# Fitting a minibinder to PF2053

An arginine projects from a helix of PF2053, an uncharacterized helix-turn-helix transcriptional regulator from Pyrococcus furiosus. Around it lie more basic side chains, a small hydrophobic patch and a loop with exposed backbone. An 86-residue minibinder meets this surface with its second and third helices.

Target sequence: MRRMDKVDLQLIKILSQNSRLTYRELAEMLGTTRQRVARKVDKLKKLGIIRKFTIIPNLEKLNYMYAILLIKVKATENIYQVAKVLKDHEDVKILELGVGKYNIIAHVLVPKDIKKAQEKVNDVIKEINGIEDLEVEFVSDIPKFELL

Starting binder: SSKKITREDFDKKVKELKKRADEIVEMVKNGASKEEVDDAIDEQFNVMMDFRKKLKKQGDKELLKEMKAVGQALSKISDKALDKAQ

Modelled complex:
Amino acid sequence: MRRMDKVDLQLIKILSQNSRLTYRELAEMLGTTRQRVARKVDKLKKLGIIRKFTIIPNLEKLNYMYAILLIKVKATENIYQVAKVLKDHEDVKILELGVGKYNIIAHVLVPKDIKKAQEKVNDVIKEINGIEDLEVEFVSDIPKFELL
Amino acid sequence: SSKKITREDFDKKVKELKKRADEIVEMVKNGASKEEVDDAIDEQFNVMMDFRKKLKKQGDKELLKEMKAVGQALSKISDKALDKAQ
């Protein structure tokens, strides 16, 4: 159970489009057995390649949006400690560490009510030490969401 | 290319795959671990998928259908062997 092969990659690509396909359907598509498909899915989960099975909700129809925090942390701060604070925050749904003008990008789930959205952003910002630079962008729509 | 897969090429490949399936069963009798057997089965499955890709590119729907059936049959045999491995 060491690494991905070509069939594992094909399985991931299929599942990233429709993860509600049954193992029987996947086995038929791949020309194998349900047992073999189940073993491959289990392998990909144990390797951490498949992180979780979930859904992509339509945030706009739920009256939510993202506030994106573009954060430059001072060089004297431990970026991983800042990231841990943000990772543990219940309203931070996506956290990205990077290299560039900004070292941290956080997607904060906020209501579409502007006053409440600003309150949530301020509450998240208050928990961060050592901000050198900060930009806040509100996402009005997500017309495309594909990860693979 | 001139590398068109003929019925003879197909039959030879099927014989090779059946021989490999028999070897995997023998691995279990010789005390191979579940991990070793599972890896061998995955390798055989990759070989079958590469061959099916060639058949699909060639447009040979009948041989492709036959190869899928062979693959399912051999996978059942190999999965049984895996269940008996240590």

The structures are computed, and every statement about binding is a prediction from those models, not a measurement.

That arginine is target R36, which initially pairs with binder D38, D42 and D79. Each variant is made from the parent sequence, the best design so far, and its mutations carry forward only if it ranks better.

## R52L+D79E

Binder R52, on helix 2, hydrogen-bonds to the backbone of target L30, while D79, on helix 3, engages target T33 and R36. What happens with leucine at the first position and a longer acid at the second?

The variant ranks far worse, and the calculation cannot place it reliably. Leucine's side chain cannot hydrogen-bond and glutamate may overreach, but either mutation could be responsible.

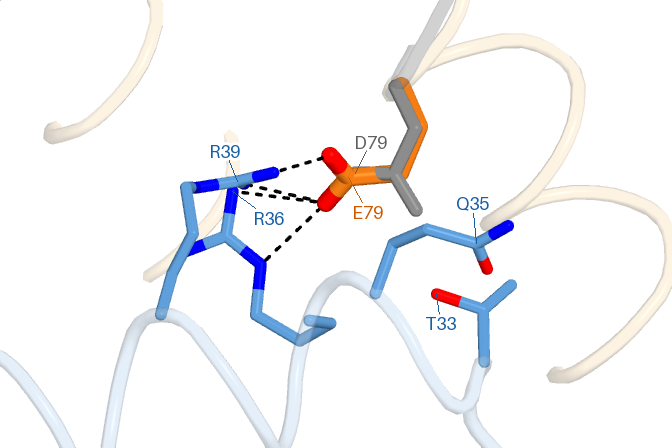
D79E near target T33, Q35, R36 and R39, with the old side chain gray, the new one orange and target residues blue. These views use one predicted model apiece and draw its polar contacts as dashes; the text goes by what most predictions agree on, which may be fewer bonds.

## D38E+K76S

Binder D38 forms a salt bridge with target R36, and binder K76 rests against target T33. What follows from lengthening the acid and shortening the lysine to serine?

The pair is strongly disfavored by the calculation. No dependable arrangement emerges, so contacts cannot tell us why.

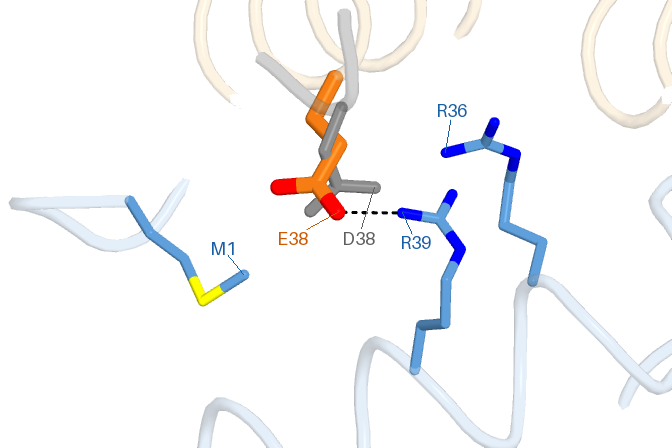
D38E beside target M1, R36 and R39.

## M48R+S75D

Binder M48, on helix 2, has no consistent partner, while S75, on helix 3, touches and hydrogen-bonds to target T32. How do charged replacements fare?

This variant is predicted to bind better and becomes the parent sequence. R48 hydrogen-bonds to the backbone of target G31, and D75 keeps the bond to T32. Binder F45 also gains contact with target R36, and binder K68 with G31. Arginine's reach may secure the loop, and aspartate may suit the basic surroundings, though their contributions cannot be separated.

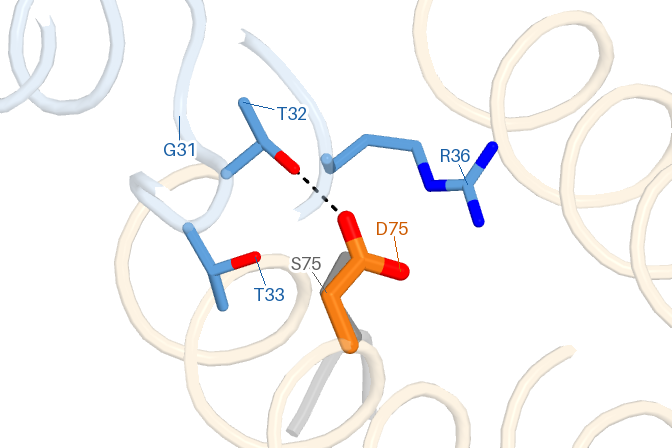
S75D with target G31, T32, T33 and R36.

## G71I

Binder G71, on helix 3, only grazes target G31. What does an isoleucine do here?

Predicted binding is far worse, with no trustworthy placement. The helix probably passes too close to the loop to admit a branched side chain.

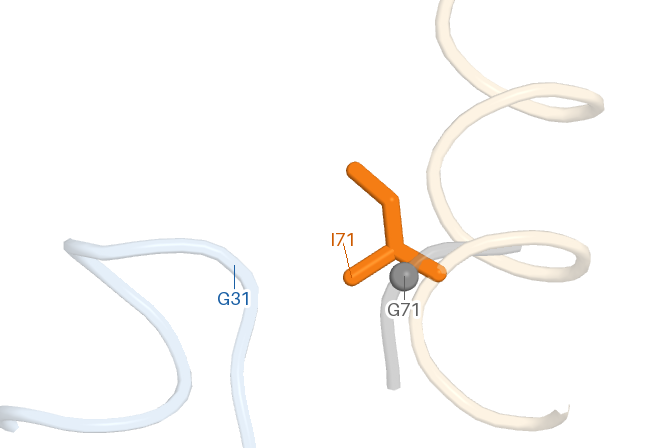
G71I opposite target G31.

## D38Q

Binder D38 now forms salt bridges with target R36 and R39. How does a neutral amide compare?

It ranks worse. Q38 lies against target R2 instead, and binder D42 trades its bridges to R36 and K40 for one to R2. The charge at 38 seems to help align helix 2 with the basic patch.

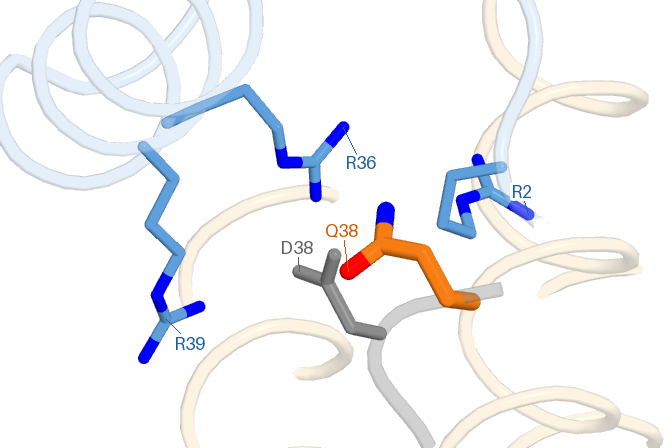
D38Q among target R2, R36 and R39.

## F45I+D79T

Binder F45 nestles among target V7, T32, R36 and K40, while binder D79 engages T33, Q35 and R36. What if both become beta-branched residues?

The ranking is essentially unchanged, so the parent sequence stays. I45 keeps V7 and T32, and T79 touches Q35 and R36 without the former polar bonds. New contacts, such as binder D39 against target R3, may offset the losses.

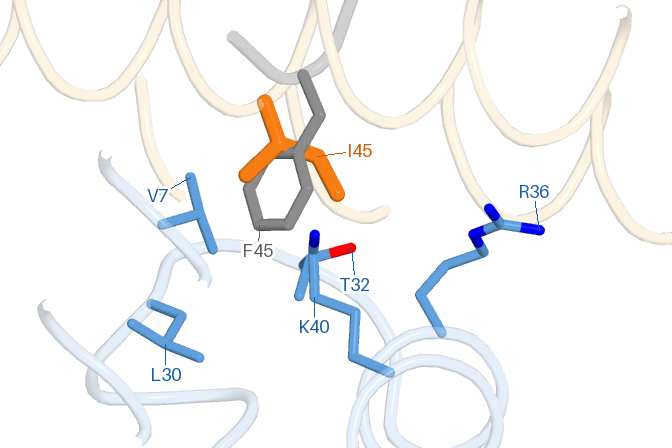
F45I with target V7, L30, T32, R36 and K40.

## R48E

Binder R48 hydrogen-bonds to the backbone of target G31. What does reversing its charge do?

The variant is predicted to bind worse. E48 scarcely reaches G31, and binder D38 and D42 lose their bridges to target R36. A likely reason is that glutamate cannot donate a hydrogen bond to a backbone carbonyl.

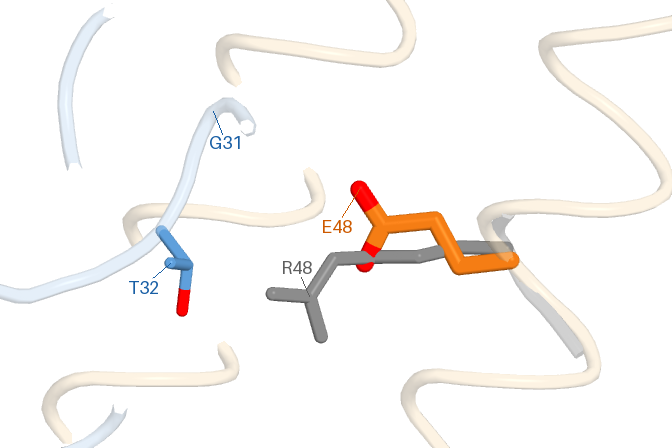
R48E near target G31 and T32.

## Q72N

Binder Q72 lies across target G31 and T32, hydrogen-bonding to the T32 backbone and to E28. How does the same amide fare one carbon shorter?

It ranks far worse, and its position on the target is uncertain. Glutamine's length may be needed to reach the loop from helix 3.

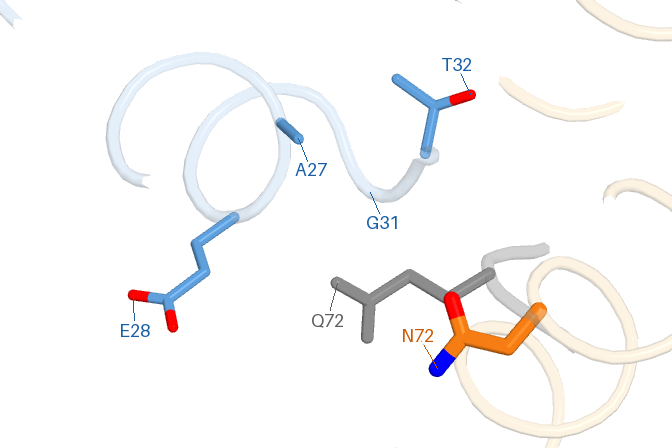
Q72N facing target A27, E28, G31 and T32.

## I41W+L82W

Binder I41 leans on target R36, and binder L82 on target R39. What comes of tryptophan at both positions?

Predicted binding is about the same, and neither mutation is kept. Both rings retain those partners and W41 adds target V7, but binder F45 loses T32 and R36, and binder D42 loses its R36 bridge. The bulk appears to exchange some contacts for others.

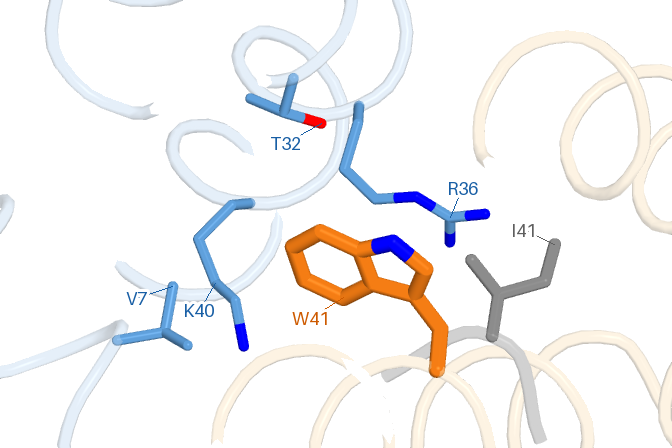
I41W with target V7, T32, R36 and K40.

## R48H+K68N

Binder R48 bonds to the backbone of target G31, which binder K68 also touches. How do shorter polar residues compare?

The calculation disfavors them. H48 and N68 preserve both interactions, so local contacts do not explain the result. Binder D38 and D42 lose their bridges to target R36, suggesting a wider shift that either mutation could cause.

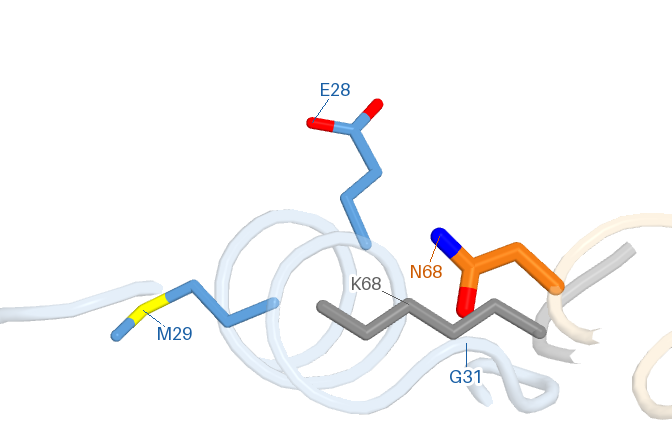
K68N beside target E28, M29 and G31.

## D83H

Near the end of helix 3, binder D83 hydrogen-bonds to target Q35. What does histidine change?

The variant probably ranks worse. H83 finds no lasting partner, and binder L82 leaves target R39, so this end of the helix may sit more loosely.

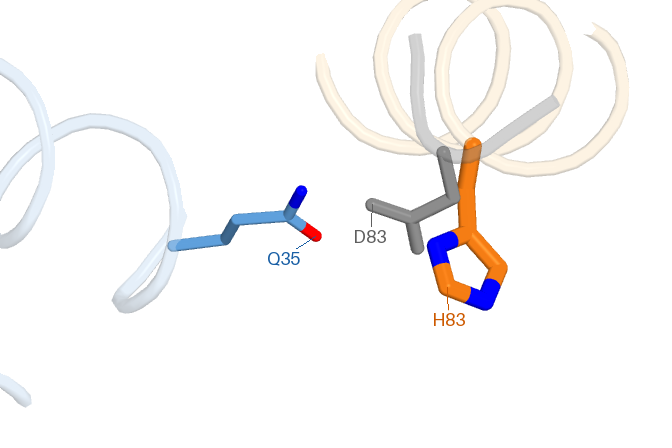
D83H near target Q35.

## E35D+R52Q

Binder E35 has no regular target contact in the parent sequence, while R52 bonds to the backbone of target L30. What happens when both are shortened?

The pair is favored by the calculation and carries forward. D35 remains unengaged, and Q52 preserves the backbone bond. Binder N46 and K68 gain bonds to the backbones of target K6 and M29, respectively, although binder Q72 loses target E28. Glutamine may supply the useful donor without bringing positive charge to a basic target, but neither mutation is tested alone.

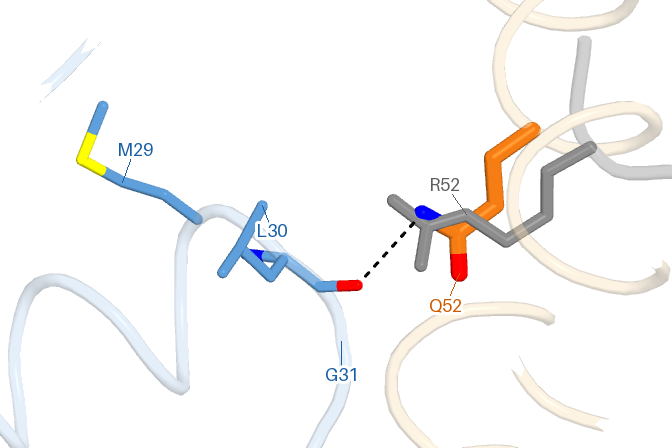
R52Q alongside target M29, L30 and G31.

## F45L+K68I

Binder F45 contacts target V7, L30, T32, R36 and K40, while binder K68 touches G31 and bonds to the M29 backbone. How do aliphatic replacements fare?

They rank about level with the parent sequence, which stays. L45 retains V7 and T32, and I68 retains G31. Since isoleucine at 45 keeps the same partners, covering V7 and T32 may matter more than having a ring.

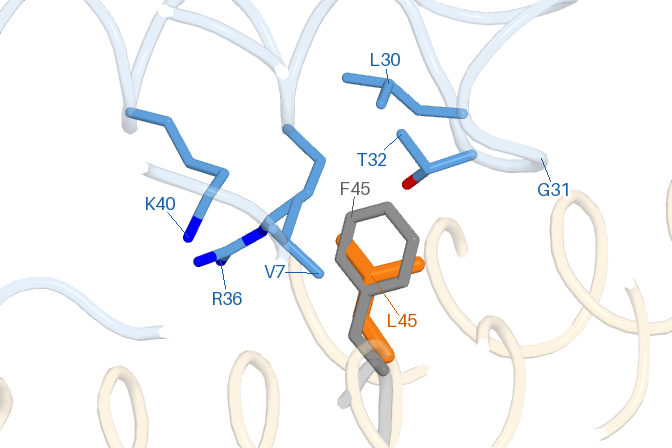
F45L among target V7, L30, T32, R36 and K40.

## M49F

On helix 2, binder M49 sits against target V7 and L30. What difference does an aromatic ring make?

The variant is predicted to bind better, and F49 joins the parent sequence. It keeps V7 and exchanges L30 for target K6 and Q10, while binder D50 settles against K6. The broad, rigid ring plausibly covers this stretch of target helix better than flexible methionine.

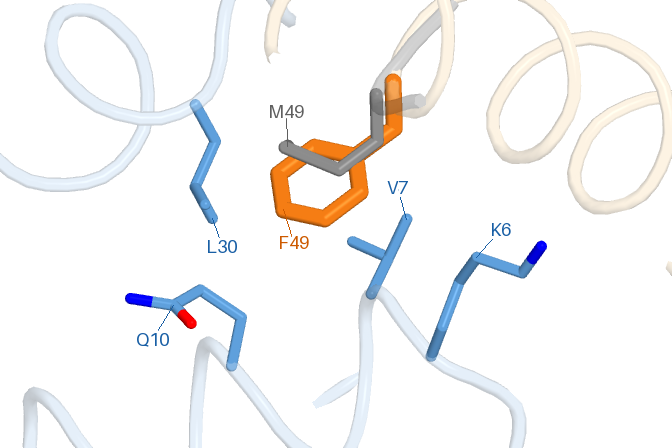
M49F with target K6, V7, Q10 and L30.

## D39E+N46D

Binder D39 forms a salt bridge with target R2, and binder N46 hydrogen-bonds to target D5. What follows from lengthening the first and making the second acidic?

The calculation shows no clear preference, so neither is kept. E39 moves to target M1. D46 sits near the like charge of D5 but bonds to the backbone of target K6, which may balance the repulsion.

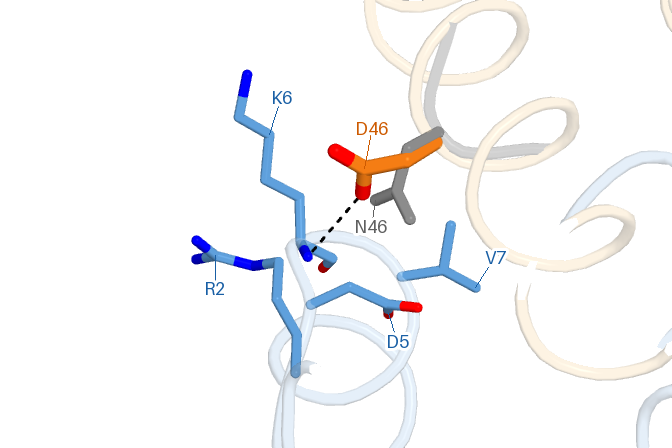
N46D near target R2, D5, K6 and V7.

## D39E

Binder D39 still pairs with target R2. What does the longer acid do by itself?

Predicted binding hardly changes, and the parent sequence stands. E39 touches target M1 and bonds to its backbone, apparently an even trade for the salt bridge.

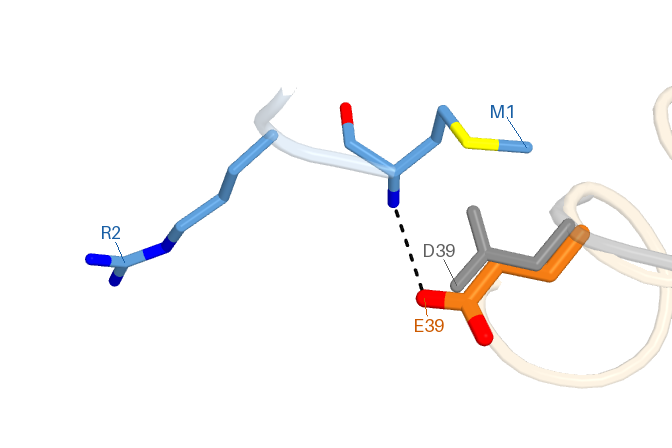
D39E beside target M1 and R2.

## What PF2053 wants from a binder

The best design carries E35D+M48R+M49F+R52Q+S75D. It ranks far better than the start, with moderate confidence in its predicted interface.

Final binder: SSKKITREDFDKKVKELKKRADEIVEMVKNGASKDEVDDAIDEQFNVRFDFQKKLKKQGDKELLKEMKAVGQALDKISDKALDKAQ

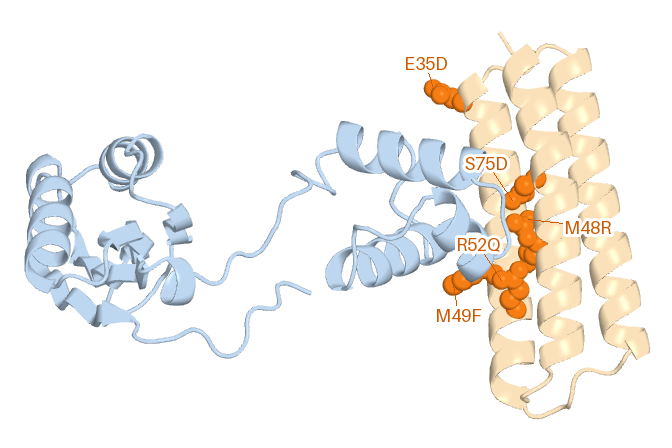
The final complex, with the target pale blue, the binder pale orange and side chains that differ from the start as orange spheres.

The predictions favor acids facing the target's basic helix. Binder D38, D42 and D79 surround target R36, with D38 also reaching R39, and D42 reaching K40 and K43. Neutralizing D38 is disfavored, whereas threonine at 79 is tolerated alongside F45I. Binder D83 probably helps through target Q35.

Around target V7, they favor hydrophobic side chains. Phenylalanine at binder position 49 is the only gain traced to a single mutation, while position 45 also accepts leucine or isoleucine in paired variants.

Along target L30 to T33, they favor hydrogen-bonding side chains with enough reach: binder R48, Q52 and Q72 for the backbone, and D75 for T32. They argue against a bulky residue at binder position 71, a shorter amide at 72 and an acid at 48. Tryptophans at 41 and 82, or a longer acid at 39, bring no predicted benefit.